# An antibody Fv against a DUF2283 protein from Bacillus badius

The surface this Fv covered on the Bacillus badius DUF2283 domain-containing protein was built from short strands and their adjoining loops. It mixed acidic side chains with aromatic and aliphatic ones, and the heavy chain made most of the contacts. All structures and binding outcomes here were predicted by computer, not measured.

Target sequence: MKKTSQITYDSFAEMGYFYLLSPLADDILSTEELDHNDEIMLDIGRQVPIIGIEFEGETAKKIAPFSGKNKIFKEIVLNSGETIFSFRLSDLPSKQSVKHKNIDSVVFHFADNNYQEFSGIDIIDIKLYLKEYLIQQNNDNTYI

Starting Fv: VH: QVQLQQSGPELEKPGASVKISCKASGYTTTIRFLNWVKQSHGKSLEWIGLIATSSRKSSYNQKFRGKATLTVDKSSSTAYMDLLSLTSEDSAVYFCARRFFFYNVRNYWGSGTPVTVSS VL: DIELTQSPAIMSASPGEKVTMTCSASSSIDWIHWYQQKSGTSPKRWIYDIAAYFSGVPGRFSGSGSGNSYSLTISSVEAEDDATYYCQQASDIFTTFGSGTKVEIK

Folding the sequences together gives this model.
């Protein structure tokens, strides 16, 4: 039966949700539109910058195939040497990115110049988030 | 904190209609997914329905079809419920409750709007 | 439609007593949530996903159950626990609230 997955989609409401933190582990201080794309709303937390993301419209439909999935981020080392947690919907390169004006730790990527083709999320300040929640761990593959 | 401001108390005559508003304020500037709930004096909570701003679809408890109509104005972040053909059985406090997470895991409730239908 | 029936409808307790209230579903459900409502106020989120706490909920509250039967327990009641407690089923787009248990503290 339905548990709260990291990604959910409600076909009646035509809305998606993407958890960055285990459900209800923090309080939501505010909900704010992402600059350049009003189909993406950010739930701002006290302990983490963004608890989760609400999606609507055509953007919500893009995340719908991921409904029910967990631990979908990957650990990536950038050319700068920095490590981030990264999620992508496809292999298409990012053409535009945007952050909340007061939050540098999470970046939203788009595969087009007009911020319409949402393509992924990067978590830059990985210390604020739980790797075990976001990333598949190899210890599910036993050495026993 | 998330706050939902509801319109003030209503006193109406039988047969009238009333329009109740629910507006996000404080830390929250928008309403994306909203439940409406009735509570008659001394009674339990009754779910009336929900409205999603994205699809503009509403889902109703069958008991309230034809009684309640849910709408939303995205530009003002205000949701409305119209109650039609009021009777004394409609006298209650009406709550709006914002759903952040699907499956009603987190609801932030409005202050409530008392509606009294005189005899 | 799923019906949620709470028992008892009303109970009295003295400070320090353990109280348990139940929520029975007309058919099997996966998840249940609990709300606390004090007289003259809106309901507050209390327990979610059967046993998990919202921020600020005292540790004396605990939830349990599965299938058709769920419980909310207060291990040692305090005067501030005087309220009505509602269960809610949230596994579908249709929402159902329980009948409520009113807890009166002497």
């Amino acid at each position: 039966m339905k548990k709260t997955s990291q990604i959910t989609y409600d076909s009646f409401a035509e809305m998606g949700y993407f958890y960055l933190l285990s459900p209800l582990a923090d309080d939501i201080l505010s909900t704010e539109e992402l600059d350049h794309n009003d189909e993406i709303m950010l739930d701002i937390g006290r302990q983490v910058p963004i608890i989760g993301i609400e999606f609507e419209g055509e953007t919500a439909k893009k995340i719908a195939p991921f409904s029910g999935k967990n631990k979908i981020f990957k650990e990536i080392v950038l050319n700068s040497g920095e490590t981030i947690f990264s999620f992508r919907l496809s292999d298409l390169p990012s053409k535009q990115s945007v952050k909340h004006k007061n939050i540098d730790s999470v970046v939203f990527h788009f595969a087009d110049n007009n911020y319409q083709e949402f393509s992924g999320i990067d978590i830059i300040d990985i210390k604020l988030y739980l790797k075990e929640y976001l990333i598949q761990q190899n210890n599910d593959n036993t050495y026993i | 904190q998330v706050q939902l401001q509801q319109s003030g108390p209503e006193l109406e005559k039988p047969g009238a209609s009333v329009k109740i508003s629910c507006k996000a304020s404080g830390y929250t500037t928008t309403i994306r997914f909203l439940n409406w709930v009735k509570q008659s004096h001394g009674k339990s909570l009754e779910w009336i329905g929900l409205i999603a701003t994205s699809s503009r679809k509403s889902s109703y408890n069958q008991k309230f079809r034809g009684k309640a109509t849910l709408t939303v104005d995205k530009s003002s972040s205000t949701a409305y419920m119209d109650l039609l053909s009021l009777t004394s059985e409609d006298s209650a406090v009406y709550f709006c409750a914002r759903r952040f997470f699907f499956y009603n895991v987190r609801n932030y409730w409005g202050s409530g709007t008392p509606v009294t239908v005189s005899s | 439609d799923i019906e949620l029936t709470q028992s008892p409808a009303i109970m009295s307790a003295s400070p320090g007593e353990k109280v348990t209230m139940t929520c029975s579903a007309s058919s099997s459900i996966d998840w249940i949530h609990w709300y606390q409502q004090k007289s003259g106020t809106s309901p507050k989120r209390w327990i979610y996903d059967i046993a998990a706490y919202f921020s600020g909920v005292p540790g004396r509250f605990s939830g349990s159950g599965s299938g058709n039967s769920y419980s909310l327990t207060i291990s040692s009641v305090e005067a501030e626990d005087d309220a009505t407690y509602y269960c809610q089923q949230a596994s579908d787009i249709f929402t159902t609230f329980g009948s409520g248990t009113k807890v009166e503290i002497k």

Numbering is sequential along each chain. Antibody residues are marked VH or VL, and unmarked residues belong to the target. Each design was compared with the template, the best design up to that point, which initially was the starting Fv.

## The aromatic stretch of CDR-H3

VH F101W left predicted binding about the same and was not kept. In CDR-H3, VH Phe101 had rested against the target's Tyr17 and Ile28. The larger indole retained Tyr17 but exchanged Ile28 for Asp10 and Met15, so it apparently traded one packing surface for a comparable one.

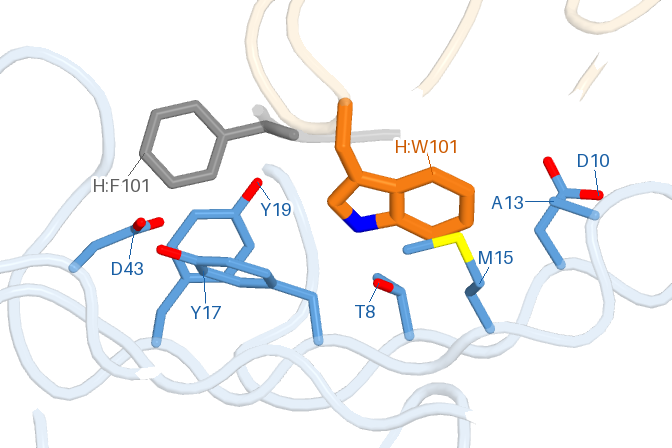
VH F101W is shown with target Asp10, Met15 and Tyr17, with the old side chain gray, the new one orange and target residues blue. Dashes in these pictures mark polar contacts in a single prediction; the text goes by what most predictions agree on, which may be fewer bonds.

VH F100R + VH Y103D + VL W31S also made no appreciable difference to predicted affinity, and the template stayed. VH Phe100 had packed against Ile28 and VH Tyr103 against Thr8, whereas their charged replacements only grazed the target. In CDR-L1, serine gave up the tryptophan's faint contact with Lys2. Losing three aromatics without a net cost suggested that these rings contributed little, although opposing effects could have cancelled.

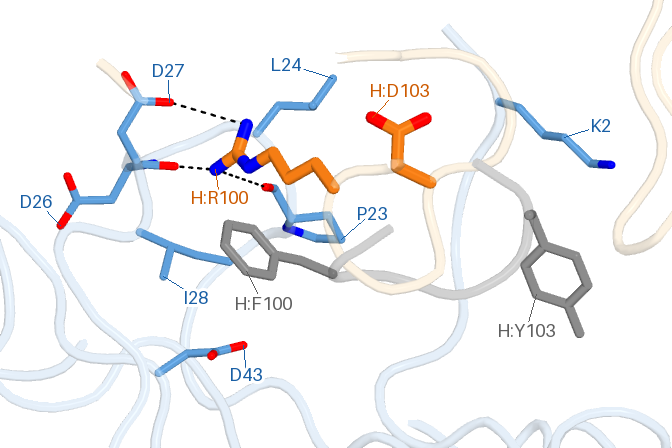
VH F100R + VH Y103D is shown near target Leu24, Asp27 and Ile28.

## CDR-H1 and CDR-L3 around target Asp10

VH T28N + VH F33Y + VL I93Y was predicted to bind more tightly and became the template. In CDR-H1, VH Thr28 had only brushed Thr31, while asparagine hydrogen-bonded to it and also lay against Ser30. VH Tyr33 preserved the phenylalanine's packing on Ala13 and Met15, and VL Tyr93 in CDR-L3 preserved the isoleucine's contact with Phe12. Both tyrosines added hydrogen bonds to Asp10.

Tyrosine suits a carboxylate beside nonpolar groups, since its ring can pack while its hydroxyl donates a hydrogen bond. The pose also shifted and VH Phe102 lost contact with Tyr17, so no single change could be credited.

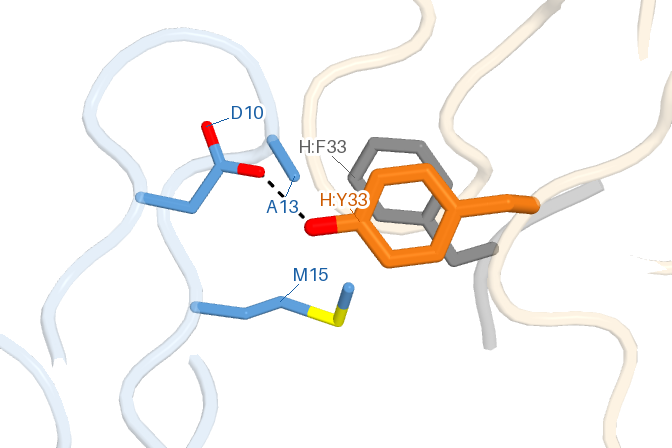
VH F33Y is shown with target Asp10, Ala13 and Met15.

## CDR-H2 and the patch around target Leu24

VH S55E was predicted to weaken binding. In CDR-H2, VH Ser55 had nestled against Ala13 and Glu14, hydrogen-bonding to the backbones of Phe12 and Ala13. The variant could not be placed reliably on the target, but a longer side chain probably fitted this close approach poorly, and its charge may have repelled Glu14.

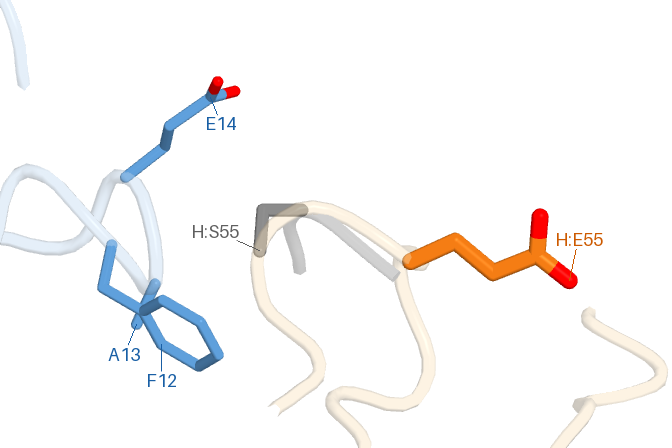
VH S55E is overlaid on the template's pose beside target Phe12, Ala13 and Glu14.

With VH N104K, predicted binding was far weaker. The CDR-H3 asparagine had made only glancing contact with Ile28, and the lysine variant had no dependable binding geometry. That contact did not explain so large a loss; perhaps a long, charged side chain was hard to accommodate near Pro23 and Leu24.

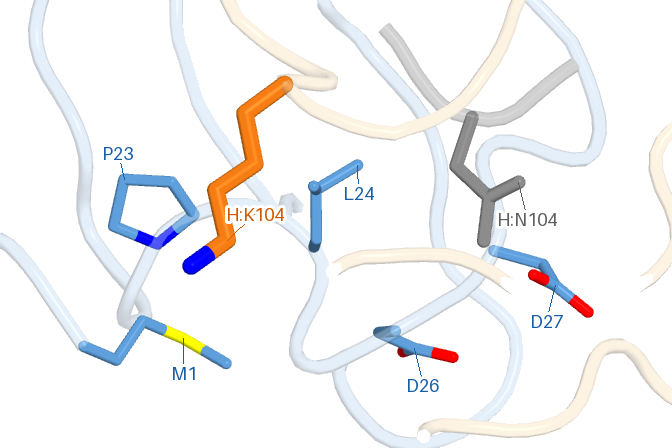
VH N104K is overlaid on the template's pose near target Pro23, Leu24 and Asp27.

VH S54K + VL Y48R was expected to reduce affinity sharply. VH Ser54 in CDR-H2 had touched Met15, and the framework residue VL Tyr48 had covered Leu24. The new complex was too uncertain to interpret. Both changes put a long cation where a neutral residue had met a hydrophobic one, and either could have been responsible.

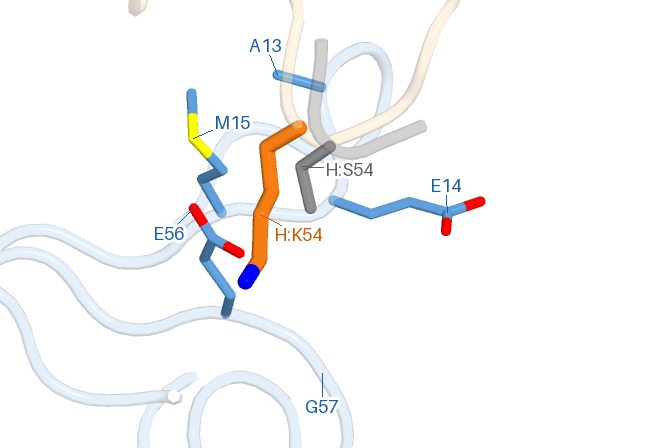
VH S54K is overlaid on the template's pose near target Glu14, Met15 and Glu56.

VH A52N was predicted to impair binding severely. The methyl group of VH Ala52 in CDR-H2 had fitted against Phe12 and Ala13. No convincing pose emerged with asparagine, whose larger, polar amide probably crowded this nonpolar contact.

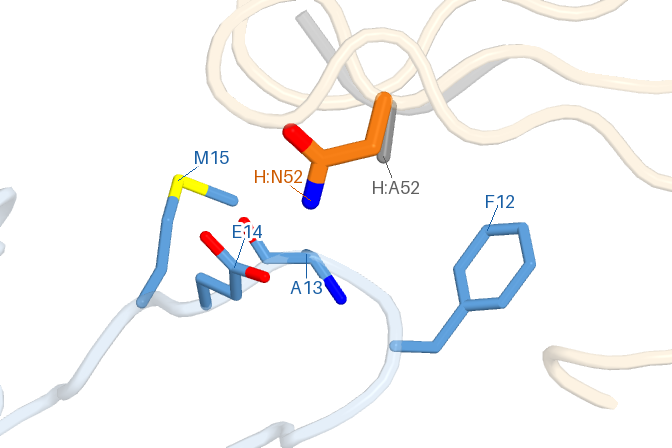
VH A52N is overlaid on the template's pose beside target Phe12 and Ala13.

Predicted binding was also much weaker for VH R32Q + VH A52Y, which likewise gave no trustworthy pose. VH Arg32 in CDR-H1 had lain against Met15 and formed salt bridges with Asp43 and Glu54, which neutral glutamine could not reproduce. Tyrosine brought a bulky ring to the spot where alanine had met Phe12 and Ala13. Lost charge pairing and crowding were both plausible causes.

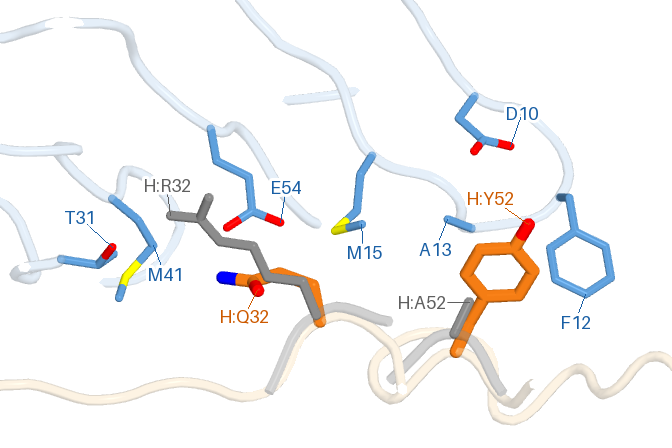
VH R32Q + VH A52Y is overlaid on the template's pose near target Phe12, Ala13, Met15 and Glu54.

VH S55F + VH S59Q was predicted to bind more weakly, and its placement was uncertain. Phenylalanine removed the hydroxyl that VH Ser55 had offered the target backbone, while glutamine enlarged a CDR-H2 residue that had touched Phe12. Together with the glutamate result, this suggested a preference for a small hydrogen-bond donor at VH 55, though VH S59Q may have contributed.

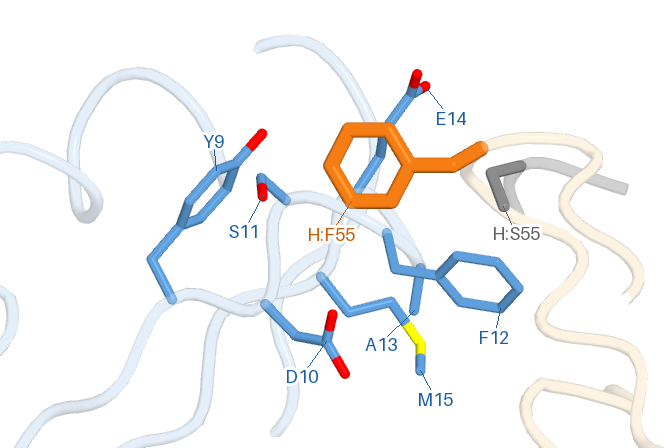
VH S55F is overlaid on the template's pose near target Phe12, Ala13 and Glu14.

VH A52G + VL Y48S was expected to reduce affinity, so the template again stayed. Neither smaller residue held a stable target contact, giving up the packing on Phe12, Ala13 and Leu24. The pose shifted: VH Arg32 gained a salt bridge to Glu56 but lost the one to Asp43, and the hydrogen bonds from VH Asn28 and VH Tyr33 disappeared. Trimming side chains may have removed support for the earlier orientation.

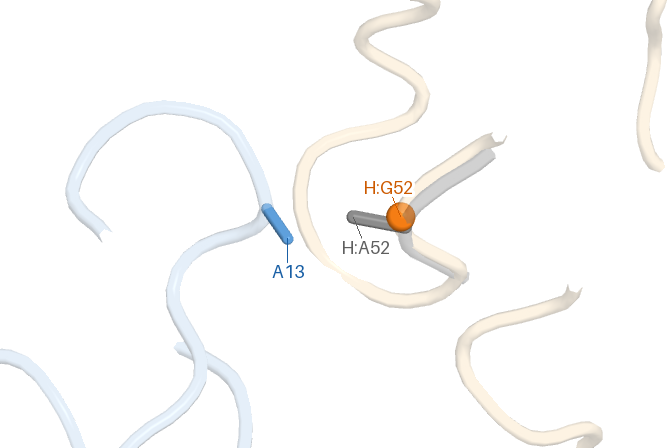
VH A52G is shown beside target Ala13, with the old binder overlaid on the new pose.

VH N104V was predicted to strengthen binding and was carried forward. Where asparagine had merely skimmed Ile28, valine packed against Pro23 and Leu24. Nearby, VH Phe101 gained contact with Ile28 and VH Tyr103 with Thr8, while VH Leu50 met Phe12. Given the contrast with lysine, this patch appeared to favor a compact hydrophobic side chain.

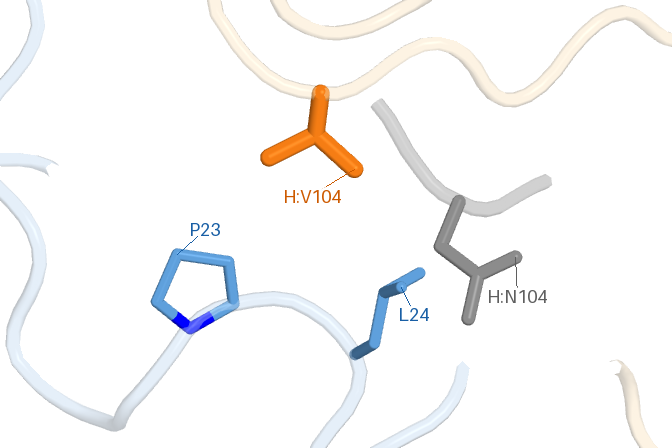
VH N104V is shown with target Pro23 and Leu24, with the old binder overlaid on the new pose.

## CDR-H1, CDR-H3 and the target's strands

For VH Y27Q + VH Y103K, predicted binding was stronger, and both changes entered the template. At VH 27 in CDR-H1, glutamine grazed Leu29 and Ser30 just as tyrosine had. VH Tyr103 had packed against Lys2, Thr4 and Thr8, whereas lysine only brushed Thr4. The contacts did not explain the gain, and neither change was tested alone.

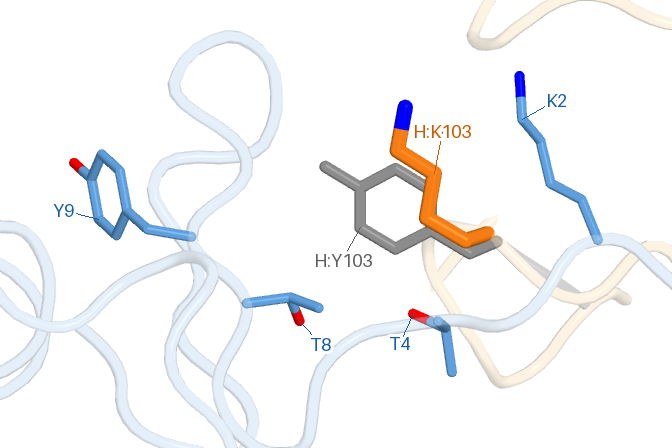
VH Y103K is shown near target Lys2, Thr4 and Thr8.

VH T29S + VH F101V was predicted to weaken binding greatly and was set aside. Neither residue at VH 29 in CDR-H1 made a lasting target contact, although neighboring VH Thr30 lost its contact with Thr31. VH Phe101 had spanned Tyr17, Tyr19 and Ile28, but valine reached only Tyr17. Since tryptophan had been tolerated, VH 101 probably needed a broad side chain, though an indirect effect of VH T29S remained possible.

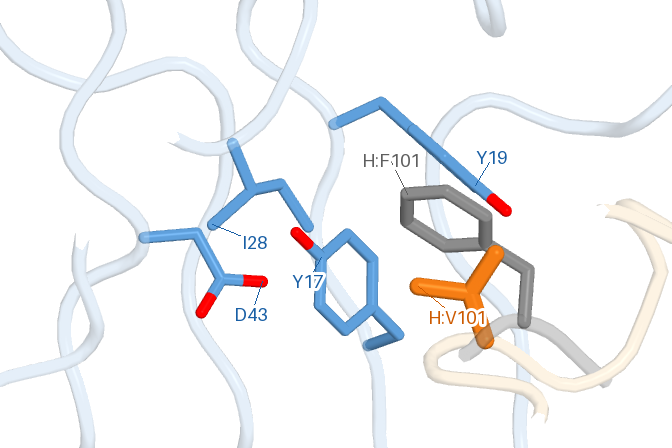
VH F101V is shown with target Tyr17, Tyr19 and Ile28.

VH R32L was predicted to bind far more weakly. Leucine still packed against Met15 and Glu54 but could not form the arginine's salt bridges to Asp43 and Glu54. Neighboring CDR-H1 residues also lost contacts with Thr31 and Asp10. This single change suggested that packing could not replace the positive charge, consistent with the earlier glutamine design.

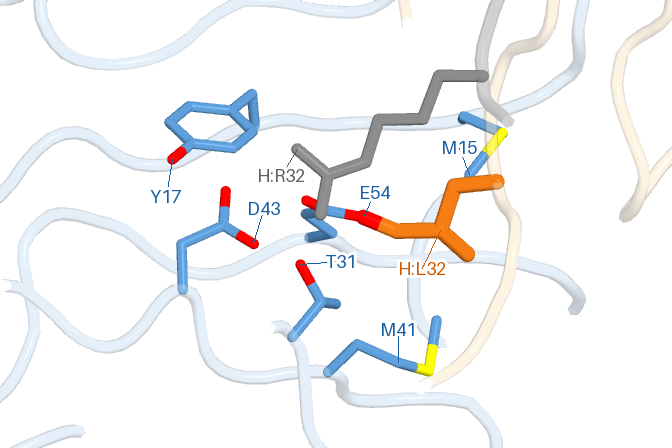
VH R32L is shown with target Met15, Asp43 and Glu54.

VH T30K + VL Y93L was predicted to impair binding and was not kept. VH Thr30 had rested on Thr31, while lysine formed salt bridges with Glu33 and Glu56 and a hydrogen bond to the Asp38 backbone. VL Leu93 retained Phe12 but lacked the tyrosine's bond to Asp10. In the shifted pose, VH Arg32 exchanged Asp43 for Asp10, and VH Asn28 lost its bond to Thr31. The new charge pairs apparently did not repay these losses.

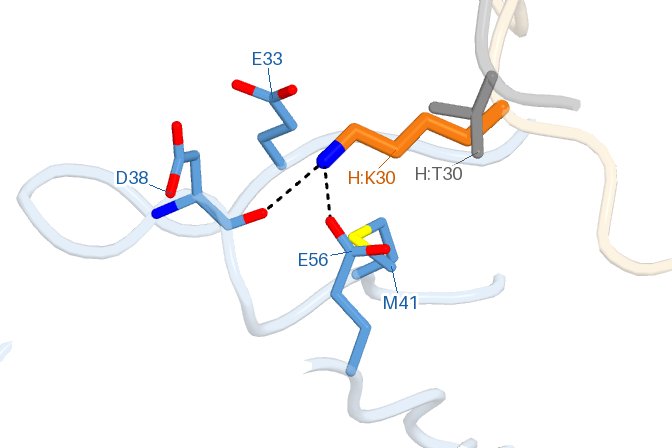
VH T30K is shown with target Glu33, Asp38 and Glu56, with the old binder overlaid on the new pose.

## What the target wants from a binder

The best design carried VH Y27Q + VH T28N + VH F33Y + VH Y103K + VH N104V + VL I93Y. It was predicted to bind far more tightly than the starting Fv, with moderate confidence in the modelled interface.

Best design: VH: QVQLQQSGPELEKPGASVKISCKASGQNTTIRYLNWVKQSHGKSLEWIGLIATSSRKSSYNQKFRGKATLTVDKSSSTAYMDLLSLTSEDSAVYFCARRFFFKVVRNYWGSGTPVTVSS VL: DIELTQSPAIMSASPGEKVTMTCSASSSIDWIHWYQQKSGTSPKRWIYDIAAYFSGVPGRFSGSGSGNSYSLTISSVEAEDDATYYCQQASDYFTTFGSGTKVEIK

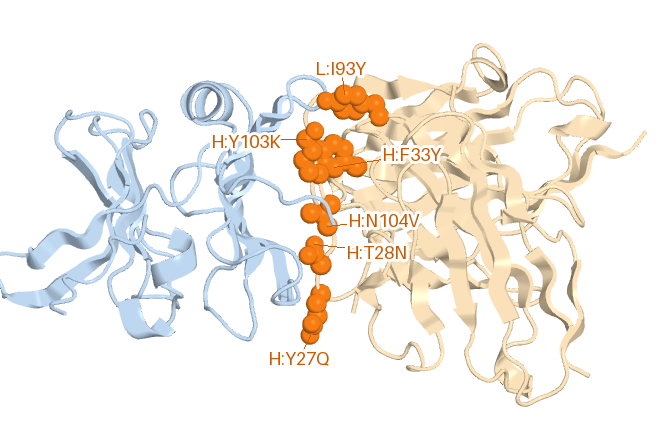
The whole final complex is shown with the target pale blue, the binder pale orange and the side chains that differ from the start as orange spheres.

The predictions favored arginine at VH 32 to pair with target Asp43 and Glu54, and a compact hydrophobic residue at VH 104 for Pro23 and Leu24. Against the Phe12–Glu14 stretch, they favored alanine at VH 52 and serine at VH 55. These preferences each had support from a single change.

Combined changes pointed, less directly, to tyrosines at VH 33 and VL 93 for Asp10, asparagine at VH 28 for Thr31, a large aromatic at VH 101 for the surface around Tyr17, and tyrosine at VL 48 over Leu24. VH 27, VH 100 and VH 103 appeared to tolerate polar or charged replacements.

The predictions argued against neutralizing VH Arg32, enlarging the small CDR-H2 residues, or shrinking the side chains that covered hydrophobic patches. Despite the target's many acidic residues, they also discouraged adding positive charge where the binder met Met15, Pro23 or Leu24.